Client: The target is a bacterial DUF2249 domain-containing protein: MTTPSPSPSPSPSAPDIVNAYPFDARGIARRFRHSAIFGALDALQPGEAMRFVNDHDPLPLLDQLRQRFEDRLVIEYRQREVGAIVIDFIVVA

The starting binder is an antibody Fv: VH: QVQLQESGPGLVKPSQTLSLTCSFSGFSSTSIDFALGWIRQPSGKGLEWLAHILGGGHTRYNPSLKSRLTISKDTSKNQVSLKITSVTAADTAVYFCAHRILGYGRNDYWGQGTLVTVSS VL: DIQMTQSTSSLSASVGDRVTITCRASQSVSGLLNWYQQKPGKAVKLLIYYASRLQSGVPSRFSGSGSGTDYTLTISSLQQEDFATYFCQQTYSYPRTFGQGTKLEIK

Co-folded model of the target and the binder:
Amino acid sequence: MTTPSPSPSPSPSAPDIVNAYPFDARGIARRFRHSAIFGALDALQPGEAMRFVNDHDPLPLLDQLRQRFEDRLVIEYRQREVGAIVIDFIVVA
Amino acid sequence: QVQLQESGPGLVKPSQTLSLTCSFSGFSSTSIDFALGWIRQPSGKGLEWLAHILGGGHTRYNPSLKSRLTISKDTSKNQVSLKITSVTAADTAVYFCAHRILGYGRNDYWGQGTLVTVSS
Amino acid sequence: DIQMTQSTSSLSASVGDRVTITCRASQSVSGLLNWYQQKPGKAVKLLIYYASRLQSGVPSRFSGSGSGTDYTLTISSLQQEDFATYFCQQTYSYPRTFGQGTKLEIK
Repeated sequence: MTTPSPSPSPSPSAPDIVNAYPFDARGIARRFRHSAIFGALDALQPGEAMRFVNDHDPLPLLDQLRQRFEDRLVIEYRQREVGAIVIDFIVVA
Repeated sequence: QVQLQESGPGLVKPSQTLSLTCSFSGFSSTSIDFALGWIRQPSGKGLEWLAHILGGGHTRYNPSLKSRLTISKDTSKNQVSLKITSVTAADTAVYFCAHRILGYGRNDYWGQGTLVTVSS
Repeated sequence: DIQMTQSTSSLSASVGDRVTITCRASQSVSGLLNWYQQKPGKAVKLLIYYASRLQSGVPSRFSGSGSGTDYTLTISSLQQEDFATYFCQQTYSYPRTFGQGTKLEIK
């Protein structure tokens, strides 16, 4: 289903997002970053998303999210440039 | 574009190790979106999920087969392998590899399957 | 483990019929429910994911619905090529589990 039309465009199969909550990791100490992200995602309901902002492509985090949330979380890049990473973590169940 | 082909021994004797290989093309085994798994179907029975491996190397196994399973990938050959130790007649089945898109858990591409018979 | 039950193992219908296949989960799977088509000698084909989303390349006569524990696959006008076995699968929790299948036979 088509979702909000920002640039870049979301995938045609992307879930509808009811609410997207900004989450800027760039200002969070590395010590706390994973706990803050996982805790915030656990608080979301189906249809809600974390709009995650980071200065680098967070591949180890994405592996951990896939392991913990697996099919209940959809991961969609909104921007994937050096120094400017924006990812929607969308809760679907 | 996405292609999956299972290969296996056809016949395995009881107590031996069953080794299966899935050769694939049309996607990268190191991407964050990579997930490939094994599903089997005994004759006249339903489908049983066995294991999967992700692009980052994380594996998960069906606990009903516990420590008998090992899944691995060879990124240079575009292959994923499954081993099942100490096989019995209960392991006779058609074995499928299947690509899985994360988020929703759908198995969007399947191989045609390979029959493995466990017999003396 | 979440048990998936397809109460009908075999179902006969004619070309042009509307066919409904049901699937029940032993607990809520929150819409993380997929439908597959299996024909002898062919690769298994994904039809529906996330309960109601049509996979690319699948004819629009296929649809899915349901929530919680109860799900259905509908074929609005049965065609000759739809003669197959249909499986549901939950992806809410591990191990992933499938229904035992419903074989659709053409009269």

Where do they meet?

Consultant: Mainly along a target helix carrying D63, R66 and Q67, and the following loop with E70 and D71. H: and L: mark the binder's heavy and light chains, each numbered sequentially; target residues have no prefix. H:R60, H:R100 and L:R96 form salt bridges with that acidic loop, while L:Y50 and L:L32 rest against V92 and A93. Every structure and effect here comes from computational prediction, not measurement.

Client: Give me a call on H:R100A with H:L102N: keep, cut, or indifferent?

Consultant: Cut; predicted binding worsens sharply. In the starting CDR-H3, H:R100 pairs with E70 and D71, and H:L102 lies against R66. The mutant has no reliable placement, plausibly because it gives up both a complementary charge and a nonpolar contact.

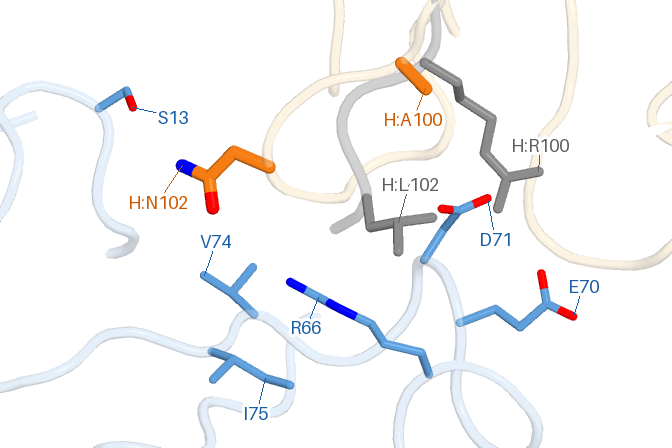
H:R100A and H:L102N near R66, E70 and D71, with old side chains gray, new ones orange and target residues blue. Here and below, any dashes link polar atoms that lie close in one sampled model; only those that persist from model to model count as bonds in the text.

Client: Should H:G105S with L:Y50E be considered a gain-of-binding mutant?

Consultant: No, it loses predicted binding. The H:G105 backbone hydrogen bond to D71 disappears, as does the hold of L:Y50 on V92. The binder shifts, gaining some helix contacts but losing two links to E70. Glutamate may be unwelcome so near an acidic loop.

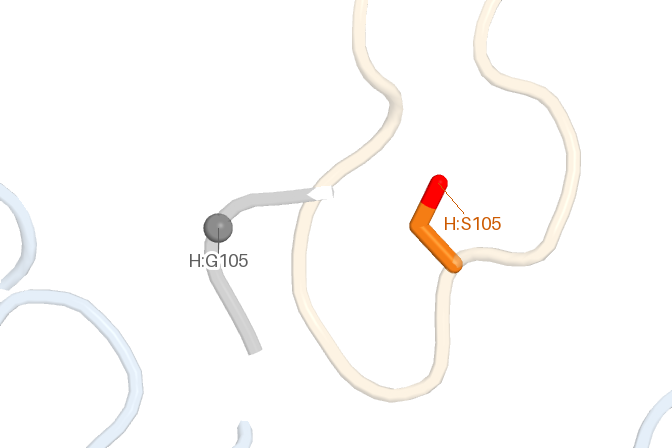
H:G105S, with no target residue close enough to draw.

Client: In the model, does L:Y50S with L:Y92Q tighten or loosen the complex?

Consultant: Neither; modelled binding is about the same. Serine gives up the V92 contacts, and L:92 only grazes R72 either way. CDR-H3 trades one backbone hydrogen bond for others to R66 and D71 as the binder shifts, which may compensate.

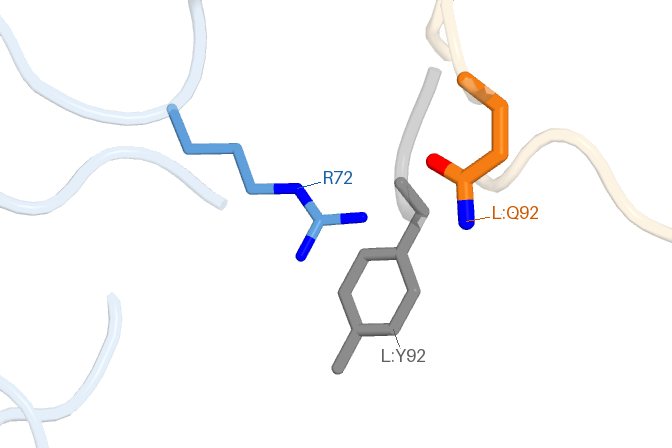
L:Y92Q beside target R72.

Client: Is H:L102S with H:G103R neutral as far as binding goes?

Consultant: No, it's predicted to be detrimental. H:L102 normally leans on R66, while H:G103 skims the stretch from R66 to V74. The mutant cannot be placed with confidence. Serine offers less packing surface, and arginine may not fit where glycine sits.

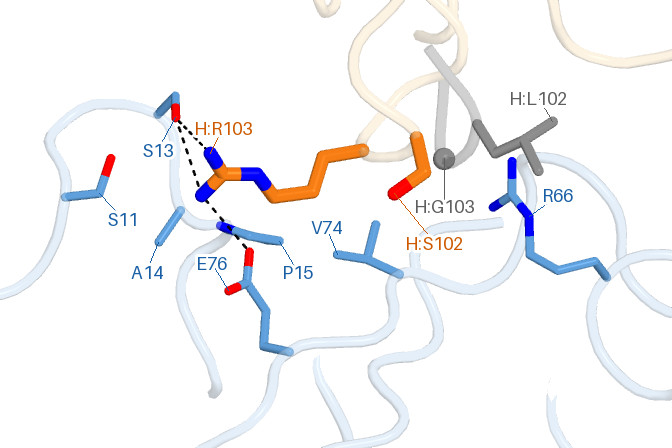
H:L102S and H:G103R with target P15, R66, V74 and E76.

Client: Might you tell me if H:I32T with H:Y104K makes this a weaker binder?

Consultant: Not weaker, just equivalent in the prediction. Threonine loses isoleucine's L62 contact but hydrogen-bonds to D63. Lysine abandons tyrosine's contacts with P15, V74 and D71, only brushing I75 and E76. New packing elsewhere, including L:Y50 against V74, may balance the losses.

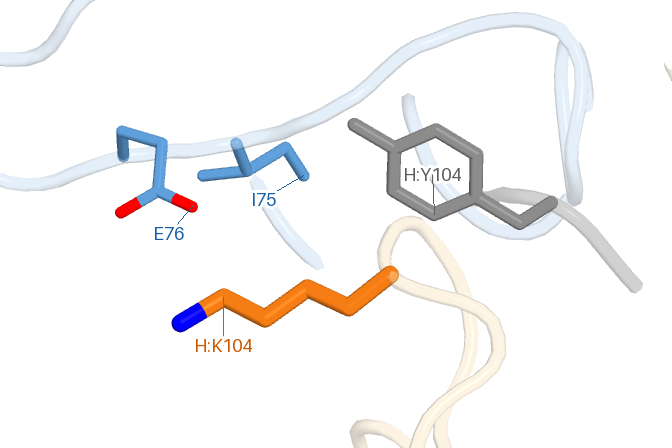
H:Y104K near target I75 and E76.

Client: Keep, cut, or indifferent on H:H58Y with L:L32Y?

Consultant: Cut; computed binding is far worse. H:H58 ordinarily hydrogen-bonds to Q67, and L:L32 touches A93. The larger tyrosines may crowd these sites, but with no dependable structure for the mutant, neither can be singled out.

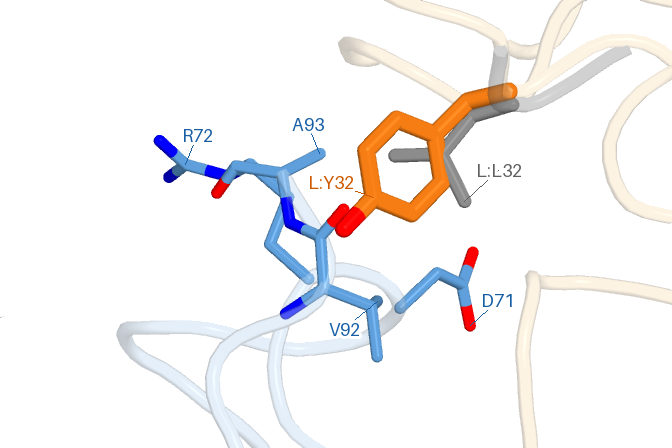
L:L32Y overlaid on the earlier pose, near D71, R72, V92 and A93.

Client: Does H:R60E with H:L102D count as a gain of binding?

Consultant: No, the predicted loss is large, and no convincing pose emerges. H:R60 normally bonds to the Q67 backbone and pairs with E70. Reversing that charge and replacing the leucine against R66 with another acid probably sets up repulsion from E70 and D71.

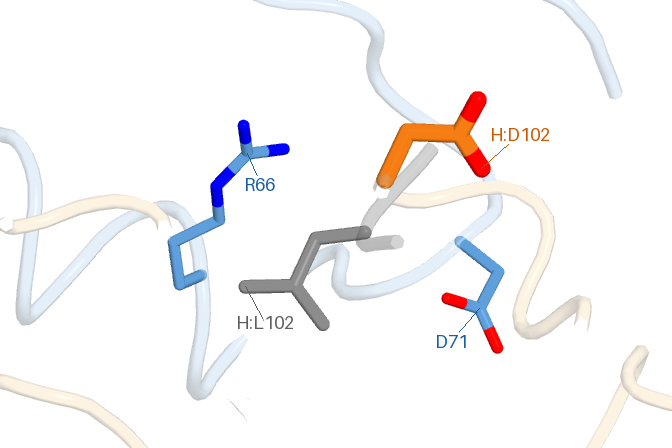
H:L102D overlaid on the earlier pose, near R66 and D71.

Client: Does H:R106L with L:R53H tighten or loosen the complex?

Consultant: It loosens the modelled complex and leaves its geometry uncertain. Beforehand, L:R53 hydrogen-bonds to the S13 backbone, which is a residue H:R106 hardly reaches. Such modest contacts explain little, though removing two positive charges could weaken attraction to this acidic site.

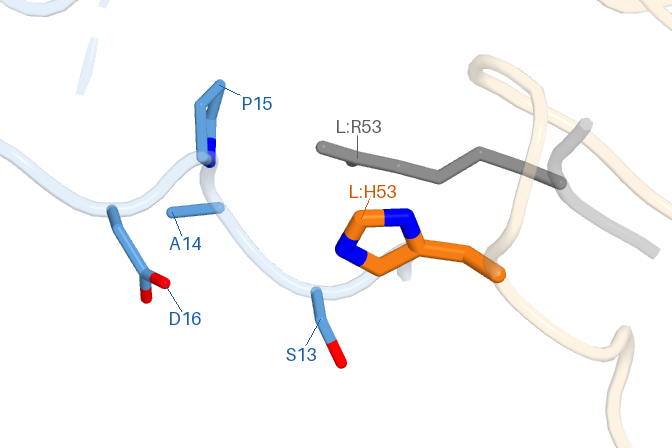
L:R53H beside target S13, A14, P15 and D16.

Client: Is H:I32L with H:G105S a neutral change?

Consultant: No, it's predicted to be very detrimental. H:I32 sits against L62 and D63, and the H:G105 backbone bonds to D71; the mutant's contacts are unresolved. Both mutants containing H:G105S fare poorly, hinting that the loop needs glycine's flexibility, although that mutation never appears alone.

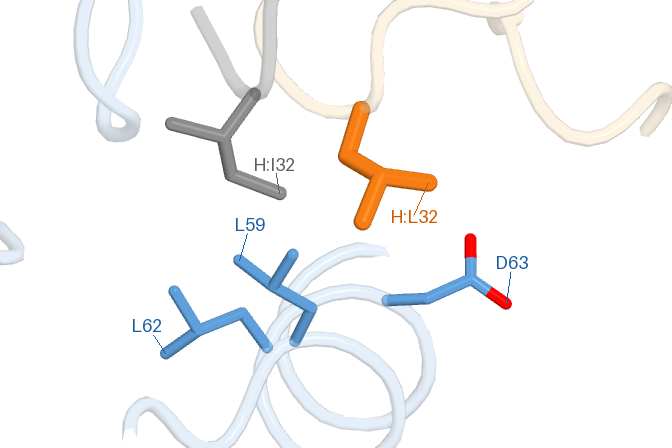
H:I32L near target L59, L62 and D63.

Client: I was wondering whether H:Y104R with L:L32I makes a weaker binder.

Consultant: Not weaker; predicted to be stronger, in fact, and it replaces the starting design as the running best. L:I32 extends its packing from A93 to D71 and V92. H:R104 loses the tyrosine's contacts and just reaches S13 and E76, whose charge may suit it. The binder shifts, bringing H:I32 onto Y77 and CDR-H2 onto D63 while giving up some bonds to E70 and D71. Either mutation could be responsible.

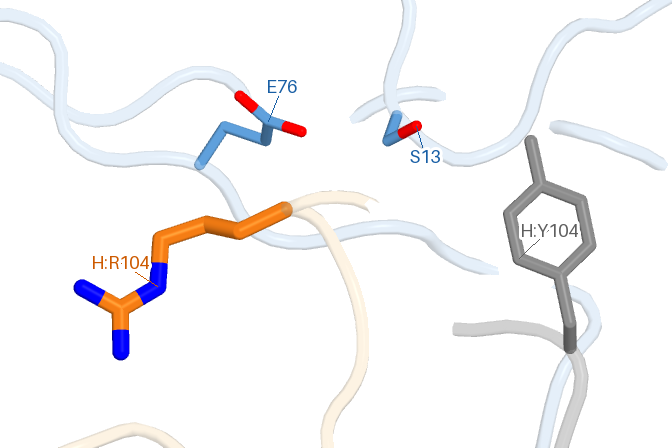
H:Y104R near target S13 and E76.

Client: On that running best, what's your call on H:D33Y with H:G57E?

Consultant: Cut; predicted binding falls steeply. The binder docks differently, with H:Y33 against R51 instead of near R66, and the backbone bond from H:57 to D63 is gone. Glutamate beside that aspartate would plausibly be repelled.

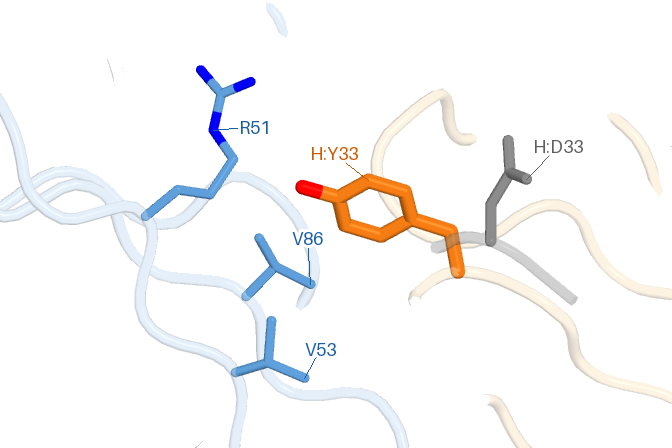
H:D33Y with target R51, V53 and V86.

Client: Should L:I32N with L:Y49M be considered a gain?

Consultant: No, it loses binding in the model. Polar asparagine keeps only a faint touch on A93 where isoleucine covers D71, V92 and A93. Framework position L:49 makes no lasting contact either way. The binder also shifts, losing packing on Y77 and D63, so the isoleucine may help set its orientation.

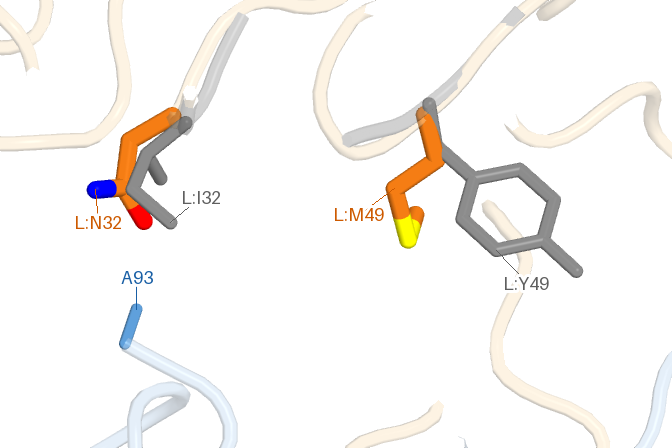
L:I32N and L:Y49M with target A93.

Client: Is the complex tighter or looser with L:R53S and L:Y92L?

Consultant: Looser, as modelled. Serine loses arginine's packing against S11 and P12. Leucine still rests on R72, but the backbone hydrogen bond to it is missing. Either loss could matter.

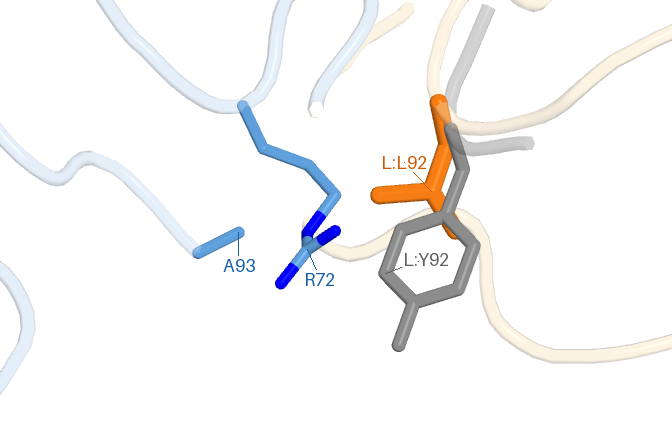
L:Y92L beside target R72 and A93.

Client: Is H:G56N with L:Y92P neutral for binding?

Consultant: No, it's expected to be detrimental. Asparagine swaps the backbone bond to D63 for packing there and a hydrogen bond to Q67. Proline, which restricts the backbone and has no amide hydrogen, loses R72 entirely. The binder shifts, and H:G57 also loses its bond to D63.

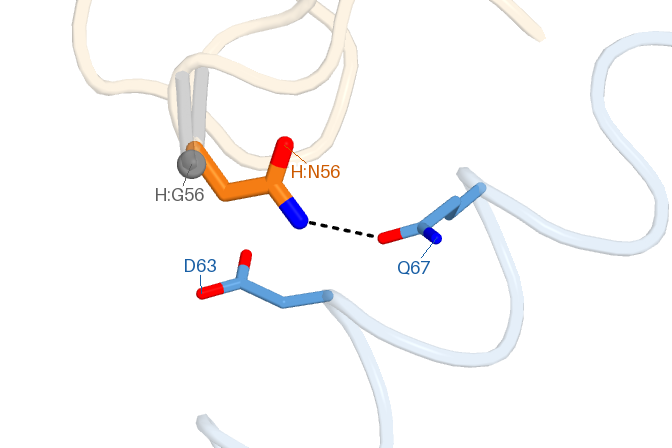
H:G56N near target D63 and Q67.

Client: Would H:G56Y with H:T59H make it a weaker binder?

Consultant: Not weaker, just equivalent by prediction, so neither is carried forward. Tyrosine preserves the backbone bond to D63 and adds packing on L59, P60 and D63, while H:59 stays at the fringe of Q67. There seems to be room for a ring, but the added contact brings no clear benefit.

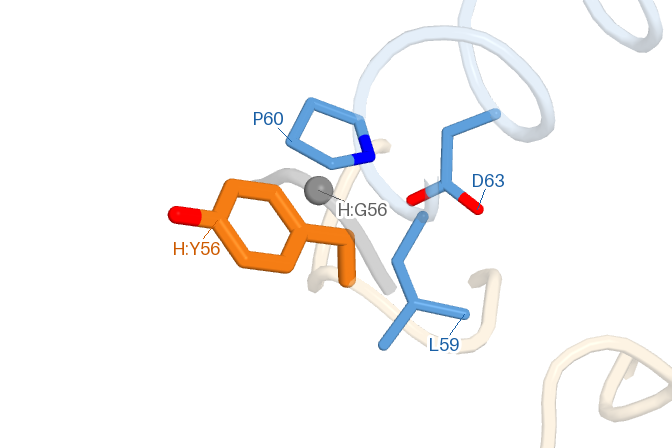
H:G56Y beside target L59, P60 and D63.

Client: Give me a call on H:G57Y with L:I32F.

Consultant: Cut; expected binding is much worse, with no trustworthy pose. In the running best, H:G57 bonds to D63 through its backbone and L:I32 fits against D71, V92 and A93. Aromatic rings may be too bulky for one or both places.

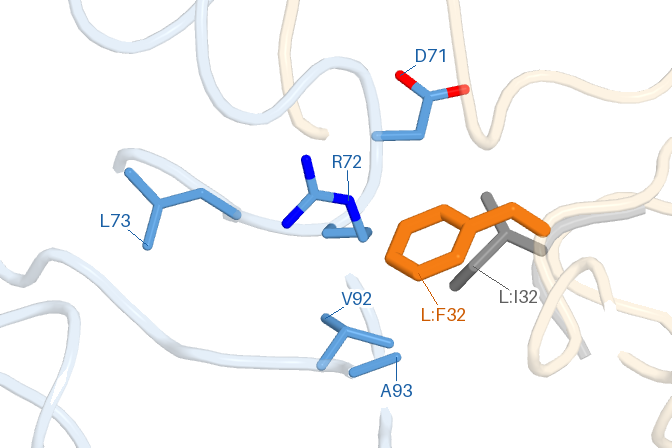
L:I32F overlaid on the earlier pose, near D71, R72, V92 and A93.

Client: Is H:I32Y with H:N107R a gain-of-binding mutant?

Consultant: Yes, it gains predicted binding and becomes the running best. Tyrosine keeps isoleucine's packing on L62 and Y77 and its backbone bond to R66, while H:107 has no stable contact before or after. The contacts don't explain the gain; a fuller fit or added positive charge might contribute.

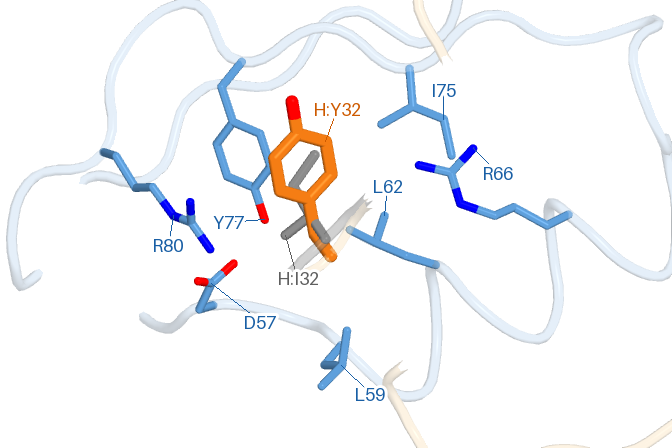
H:I32Y among target L62, R66 and Y77.

Client: From there, does H:Y32I with L:Y92N tighten or loosen the complex?

Consultant: It loosens the modelled complex. Isoleucine retains the L62, R66 and Y77 contacts and adds L59, while asparagine retains those with R72. No lost contact accounts for this, but it suggests that at least one of the tyrosines is useful.

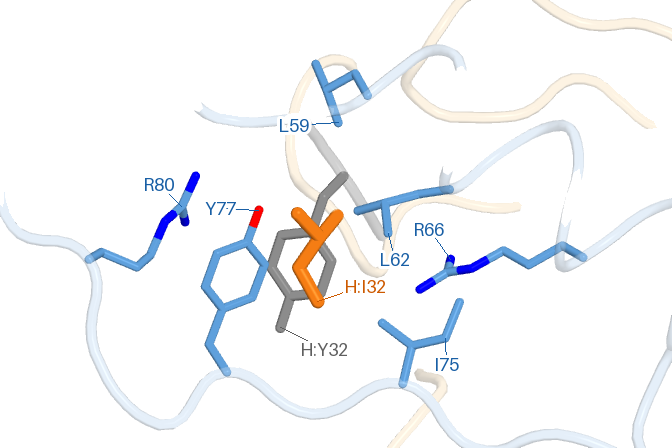
H:Y32I among target L59, L62, R66 and Y77.

Client: Which design comes out best overall?

Consultant: The one carrying H:I32Y, H:Y104R, H:N107R and L:L32I. Its predicted binding is far better than the start's, with moderate confidence in the interface. Its sequence is: VH: QVQLQESGPGLVKPSQTLSLTCSFSGFSSTSYDFALGWIRQPSGKGLEWLAHILGGGHTRYNPSLKSRLTISKDTSKNQVSLKITSVTAADTAVYFCAHRILGRGRRDYWGQGTLVTVSS VL: DIQMTQSTSSLSASVGDRVTITCRASQSVSGILNWYQQKPGKAVKLLIYYASRLQSGVPSRFSGSGSGTDYTLTISSLQQEDFATYFCQQTYSYPRTFGQGTKLEIK

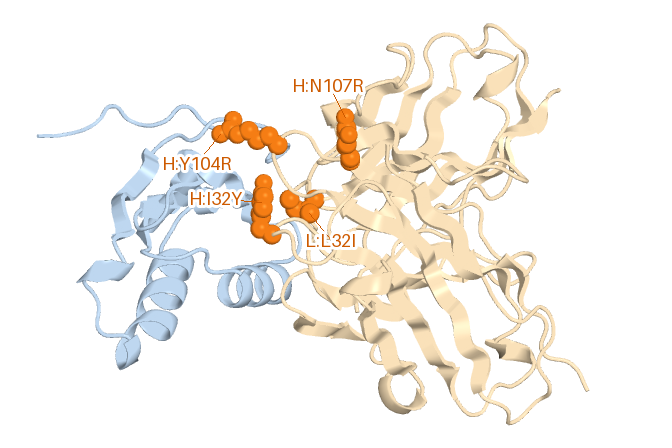
The final complex, with the target pale blue, the binder pale orange and side chains that differ from the start as orange spheres.

Client: So what does this target want from a binder?

Consultant: The predictions favor positive charge facing its acids. In the final design, H:R60 and L:R96 pair with E70, H:R100 and H:R106 with D71, and H:R104 with E76, despite the nearby R78.

Around those charges, they favor well-fitted packing: tyrosine at H:32 against L62 and Y77, leucine at H:102 against R66, isoleucine at L:32 against V92 and A93, and tyrosine at L:92 against R72. The backbone from H:56 to H:58 holds D63, with glycine or tyrosine tolerated at H:56.

They argue against stripping out the arginines, adding acids near D63, E70 or D71, putting an aromatic ring or asparagine at L:32, and replacing the glycines at H:57, H:103 and H:105. Because the mutations come in pairs, each single-position preference remains an inference.